Reshaping a minibinder against a methyltransferase small domain-containing protein

The binder covers a long stretch of this methyltransferase small domain-containing protein. At one end is a helical patch rich in phenylalanine, in the middle lies the acidic N-terminal segment, and at the other end are loops bearing aromatic side chains. The binder has 77 residues, and its first helix runs along this surface while the second covers part of it. All structures and binding effects here come from computation, and none from experiment.

Target sequence: MYEPEEDTYFLMNNIKTLVKSRKFRNVLEIGTGTGIISFNIAKYVEKILAVDINPEAVKLCEKNKKRFKFKNIEFRISNLFENIYEKSDLIFFNPPYLPVKEDLCWSGGKNGEEIIIKFLEKVASHLNKNGIAVILLSSFNDIKKLKHKYKLKLIDKKKLWFEELYCFKKEI

Starting binder sequence: MKRSESDKELKHFNVLNRHKSSLARYQRAYKIIKARFEEAEKNGADPEEIKELKEMLREIKRFIKKIKRKIRELEKQ

Structure prediction before any mutation:
Amino acid sequence: MYEPEEDTYFLMNNIKTLVKSRKFRNVLEIGTGTGIISFNIAKYVEKILAVDINPEAVKLCEKNKKRFKFKNIEFRISNLFENIYEKSDLIFFNPPYLPVKEDLCWSGGKNGEEIIIKFLEKVASHLNKNGIAVILLSSFNDIKKLKHKYKLKLIDKKKLWFEELYCFKKEI
Amino acid sequence: MKRSESDKELKHFNVLNRHKSSLARYQRAYKIIKARFEEAEKNGADPEEIKELKEMLREIKRFIKKIKRKIRELEKQ
């Protein structure tokens, strides 16, 4: 029996495994949305910067940060890396889903793949030595091309009945 | 708010947002599969392919209804 909630936490479970198995001081989340991953990994890391392009998402995250009493998470408005000047030991991103157009809050760009490419082109310059980038991709993306072009290494895969999810890492 | 109440609210937040994230994923999958179905019908694709796409759309729609019901129940808590 396939249960709907199993595909929601795939990235979070992989990030939890990483932060439990290796110490990361500074962690960056791109596209934090509700902040759920950052809130659930905060206790395993020294500091989190979590960003979103949508100011309303950031506003809600700040409210929930106070409500849940987290002290080591900073939320910031940023379009990918545009307002980020720090380097991080771990950067992770669950990009907006391709290939449908969404409003600005969920948009991955015109084809969605544009935002994935922009992330992958810039992420290395924001990683500390020995830092890791992690990206969630879907079988709806051009997995073969992206993996080859950006030298992504598969850390986990989850098969759904209509889709496969891929958790990829990129190391410097 | 007390620490124990904060932890309880975080657990509720996690469950609620897990379902909201799942809803968003299935809603996007529905749009993708629906576009494939419409393309297949327009181009006169294999009847078996069209049948499979229809069944996928029906199943995804059923899951979306189920998730929405769970979200409504959780929001009443």

Each step edits the parent, meaning the best design so far, and is compared with it. Edits are always in the binder.

Step 1. N14W and R28I both fall in the first helix. N14 hydrogen-bonds to the target's N40 and makes a backbone hydrogen bond with Y9, while R28 lies against the target's Y97. Predicted binding is far weaker, and the parent stays. The variant cannot be placed reliably on the target, so there are no new contacts to read. A bulky indole may not fit where a small amide made a polar contact, but R28I could also be responsible.

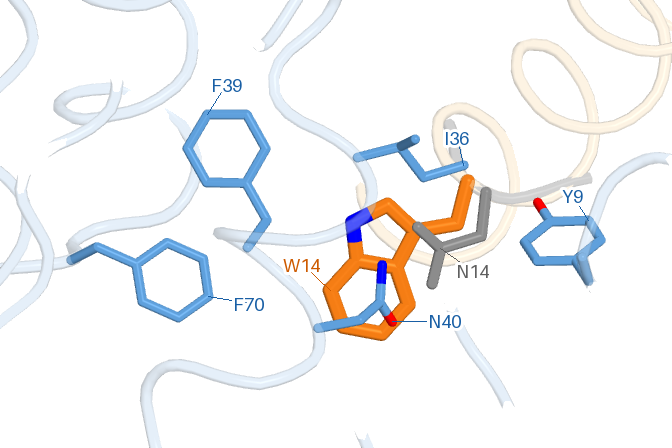
N14W, laid onto the parent's pose near target Y9, I36 and N40, with the old side chain gray, the new one orange and target residues blue. Here and below, any dashes link polar atoms that lie close in one sampled model; the text goes by what most predictions agree on, which may be fewer bonds.

Step 2. S22M replaces a serine that hydrogen-bonds to the target's D7 and P4 backbone. F63K, in the second helix, replaces a ring touching the target's Y2, P4 and W161. The pair is predicted to be neutral and is not kept. M22 rests on Y2 and P4, K63 retains only W161, and the binder's Y26 and I67 lose P4. The methionine may make up for some of what is lost around that proline.

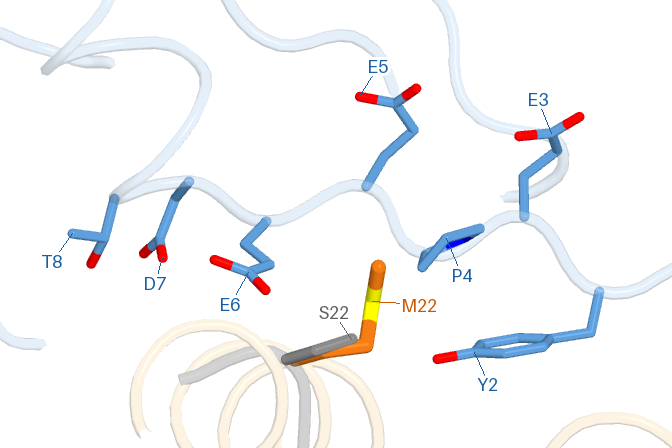
S22M beside target Y2, P4 and D7.

Step 3. F13L alters a ring nestled among the target's T34, I36, F39 and F68. R18M alters an arginine that leans on the target's Y9 and makes a backbone hydrogen bond with T8. The variant comes out behind in the prediction and is dropped. M18 keeps those contacts and reaches M12 and I36, but L13 touches only N64 and F68, and the binder's N14 loses its bond to Y9. Leucine probably fills this hydrophobic site less well than a flat ring, though losing the charge at 18 may also matter.

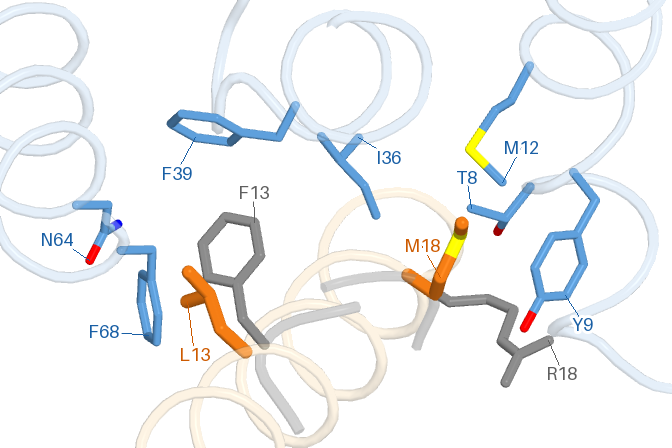
R18M and F13L among target Y9, I36, F39 and F68.

Step 4. F63D, on its own, puts a short acid in place of the ring that contacts the target's Y2, P4 and W161. Computed binding goes up, and this becomes the parent. D63 only grazes Y2 and W161. Elsewhere the binder's H19 gains a hydrogen bond to the target's E5, while R25 loses its salt bridge to D7. These contacts do not readily explain the gain, but together with step 2 they suggest that the ring at 63 is dispensable.

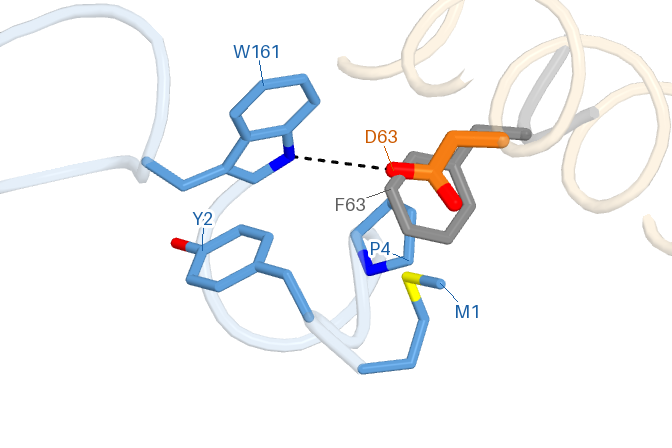
F63D near target Y2, P4 and W161.

Step 5. F13Y adds a hydroxyl to the ring held by the target's T34, I36, F39 and F68. S21E lengthens a serine that just brushes the target's T8 and Y9. Predicted binding is about the same, so the parent stands. Y13 gives up I36 but hydrogen-bonds to N64 and the T34 backbone, and E21 hydrogen-bonds to N94. The binder's H19 moves from E5 to Y2. The site at 13 seems to accept either ring, and the new hydrogen bonds may only repay the cost of taking polar groups out of water.

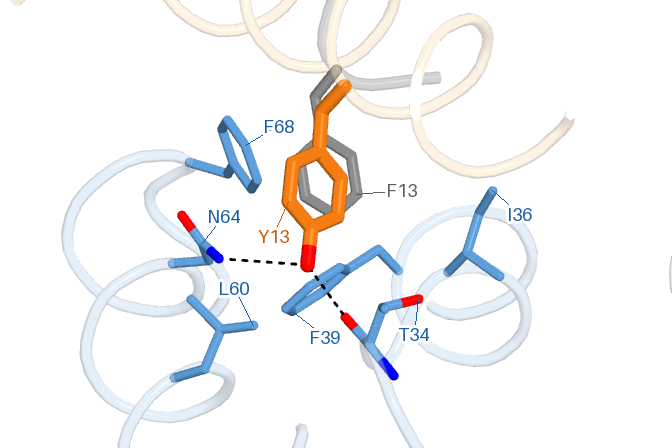
F13Y among target T34, F39, N64 and F68.

Step 6. E9K reverses the charge of a residue paired with the target's R67. R25Q removes a charge that pairs with the target's E163 while the side chain touches L165. The edits are predicted to be neutral together and are not carried forward. K9 hardly meets R67 or F68, but Q25 hydrogen-bonds to E163 and the D7 backbone. The binder also shifts, letting its R28 form a salt bridge with D7 and its R18 bond to the P4 backbone. This rearrangement may offset the lost charge pairs.

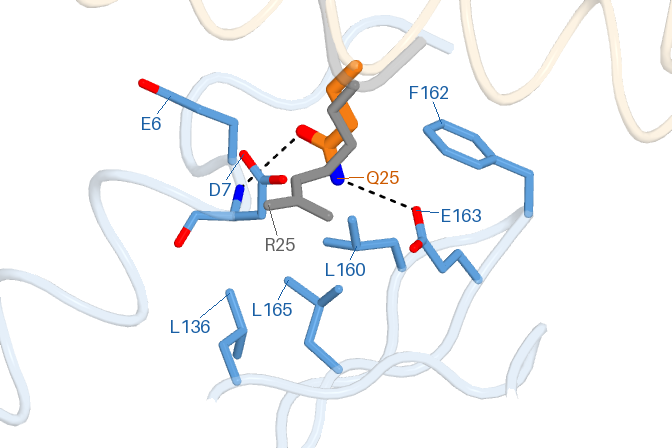
R25Q near target E6, D7 and E163.

Step 7. R25K keeps the positive charge at the position that meets the target's E163 and L165. K70E reverses a charge in faint contact with the target's E5. The modelled interface deteriorates, and the parent is retained. K25 lies against L160 with no bond to E163, E70 has no stable partner, and the binder's H19 loses E5. Arginine and glutamine both reach E163, so that link may matter more than charge alone. An acid near E5 could also be unfavorable, and the step does not separate the two.

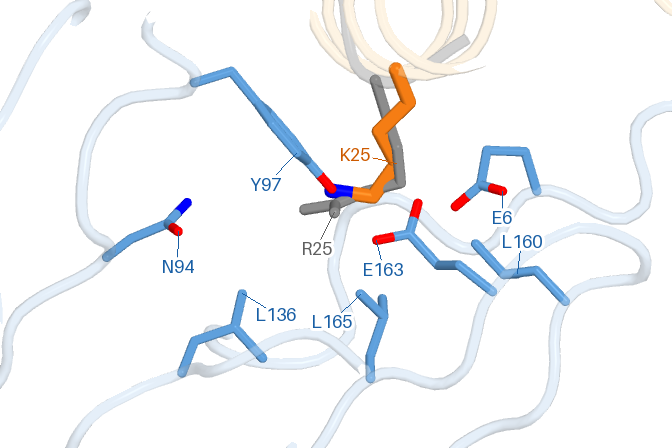
R25K near target L160, E163 and L165.

Step 8. L10F enlarges a leucine that sits against the target's F68 and F70. E59R reverses the charge of a second-helix residue lying on the target's W161. Predicted binding is stronger, and both edits pass into the new parent. F10 keeps the old contacts and extends to F39 and N40, plausibly filling the aromatic patch more completely. R59 still lies on W161, where a cation could interact well with the indole ring. Either edit, or both, may supply the gain.

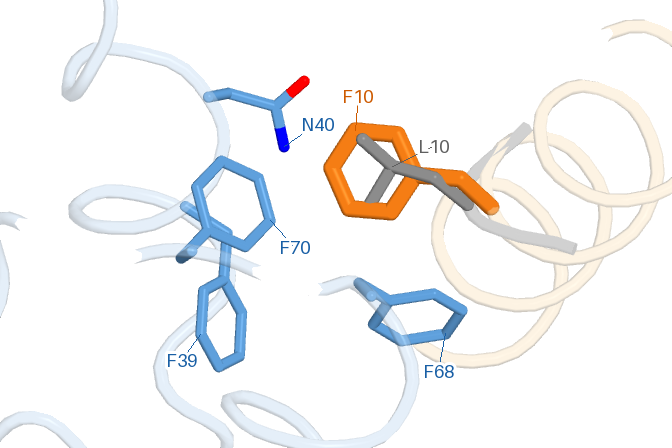
L10F among target F39, N40, F68 and F70.

Step 9. F10N puts a small amide in place of the ring touching the target's F39, N40, F68 and F70. S22N replaces a serine hydrogen-bonded to the target's P4 backbone. The pair is predicted to be strongly deleterious and is discarded. No dependable binding arrangement emerges. Since position 22 accepted methionine earlier, the likelier cause is the loss of a hydrophobic anchor at 10, although asparagine at 22 is not tested alone.

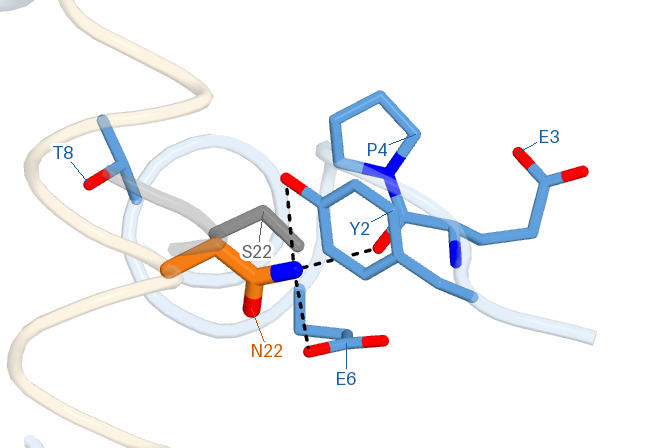
S22N beside target Y2, P4 and E6.

Step 10. I32M changes a residue contacting the target's L98 and F140, and I67L changes one contacting the target's P4. Computed binding holds level, and the parent is unchanged. M32 keeps only F140, L67 has no lasting contact, and the binder's R28 loses L98. These peripheral contacts appear to contribute little in this design.

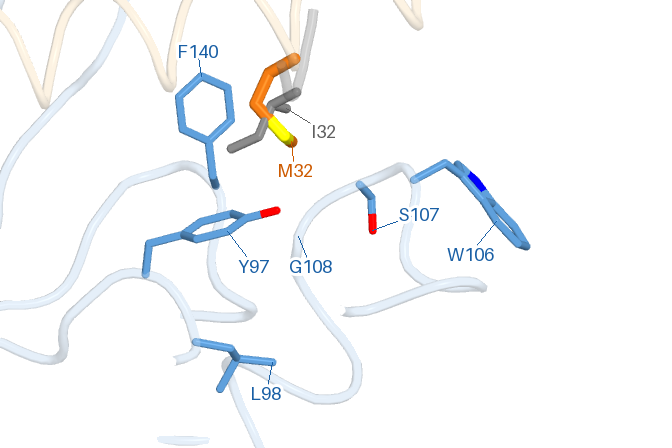
I32M near target L98 and F140.

Step 11. H19F replaces a histidine hydrogen-bonded to the target's E5, and E38D shortens an acid paired with the target's K101. The variant comes out even in the prediction and is set aside. F19 settles against P4, D38 finds no regular partner, and the binder's I60 loses F162. Contact between the ring and the proline may balance the lost polar interactions.

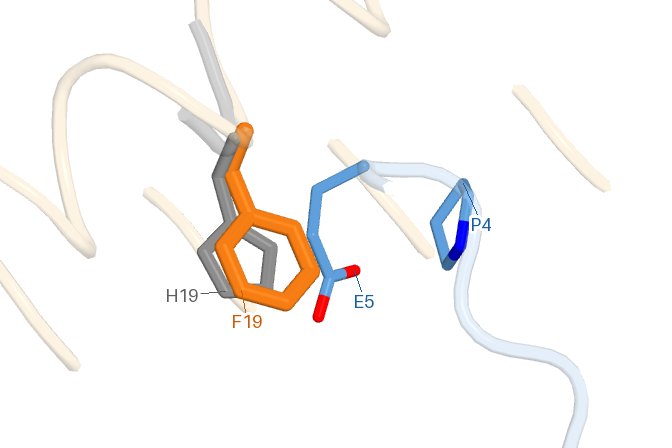
H19F beside target P4 and E5.

Step 12. R18Q removes the charge from the residue that touches the target's Y9 and makes a backbone hydrogen bond with T8. E39D shortens an acid with no consistent target contact. Predicted binding barely changes, and neither edit is kept. Q18 lies along T8, Y9 and I36 and hydrogen-bonds to Y9, while D39 remains unengaged. The charge at 18 seems unnecessary in this parent, which points more toward F13L as the cause in step 3.

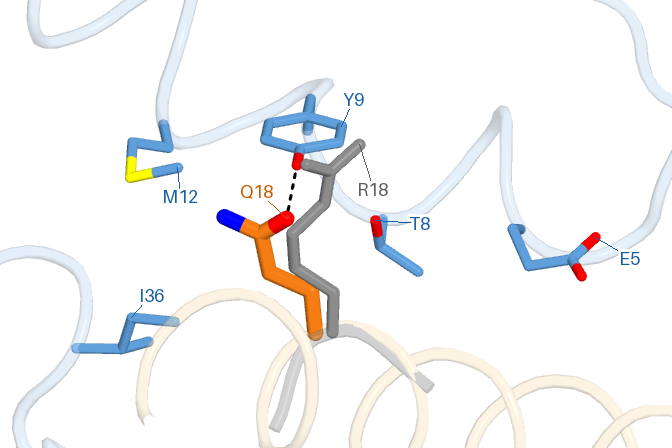
R18Q near target T8, Y9 and I36.

Step 13. H19W puts a larger ring at the position bonded to the target's E5, and R28H replaces an arginine resting on the target's L98. The modelled interface improves, making this variant the parent. W19 lies against P4, and H28 touches Y97 and L98 and hydrogen-bonds to the L98 backbone. The binder's R18 now meets P4 and forms salt bridges with E3 and E6, while its I60 loses F162. Phenylalanine at 19 also reached P4 without a net gain, so the benefit may come from the larger indole, from H28 or from the repositioned R18.

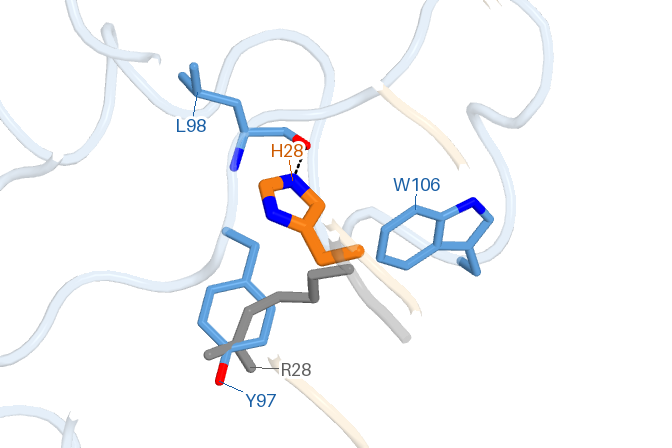
R28H beside target Y97 and L98.

Step 14. I32V trims a side chain on the target's F140, and I60L reshapes one on the target's W161. The prediction shows no real difference, so the parent remains. V32 keeps F140, and L60 touches F162 as well as W161. Both sites seem to accept aliphatic side chains of varied shape.

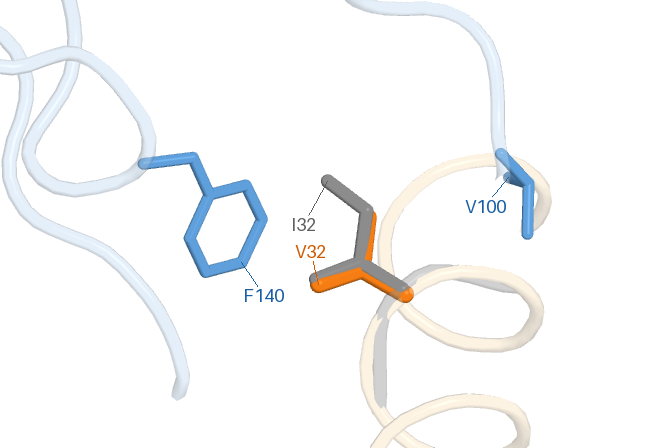
I32V near target V100 and F140.

Step 15. S22A removes the hydroxyl from a serine that touches the target's P4 and E6 and hydrogen-bonds to the E5 backbone. M56I changes a residue on the target's W161. These edits are predicted to be neutral and are not adopted. A22 retains P4 and E6, and I56 retains W161. The binder's K31 gains V100, while its Y26 loses E5. The serine's hydrogen bond appears to add little.

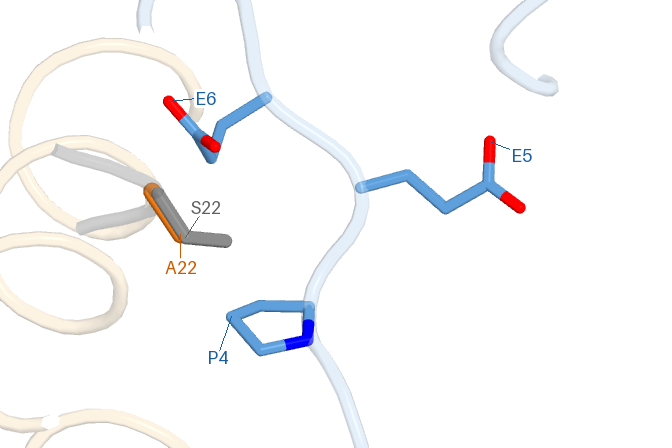
S22A beside target P4, E5 and E6.

The best design is the one from step 13, carrying L10F, H19W, R28H, E59R and F63D. Its predicted binding is far stronger than that of the starting binder, and its interface is modelled with confidence.

Final binder sequence: MKRSESDKEFKHFNVLNRWKSSLARYQHAYKIIKARFEEAEKNGADPEEIKELKEMLRRIKRDIKKIKRKIRELEKQ

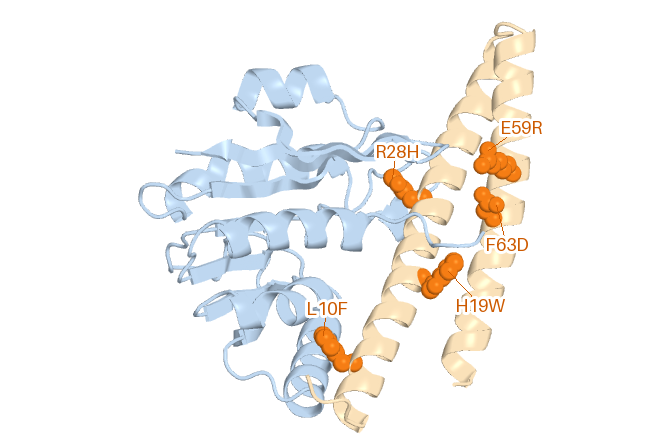
The whole final complex, with the target pale blue, the binder pale orange and side chains that differ from the start shown as orange spheres.

At the helical patch, the predictions favor aromatic rings at binder positions 10 and 13, against the target's F39 and F68, with N14 alongside bonding to N40. Along the acidic middle, they favor a residue at 25 that can bond to the target's E163. The best design uses arginine there, and also places R18 by the target's E3 and E6 and W19 on P4.

At the aromatic loops, the favored design sets H28 against the target's Y97 and L98, an aliphatic residue at 32 on F140, and aliphatic residues at 56 and 60 with R59 around W161. Aspartate is preferred to phenylalanine at 63, where it hydrogen-bonds to W161 in the final model. This is the only edit whose predicted benefit is isolated. Positions 22, 32, 56 and 60 tolerate some variation.

The predictions argue against a small polar residue at 10, leucine at 13, tryptophan at 14 and lysine at 25. Each of these is seen only alongside a second edit, so they are cautions that still need testing singly.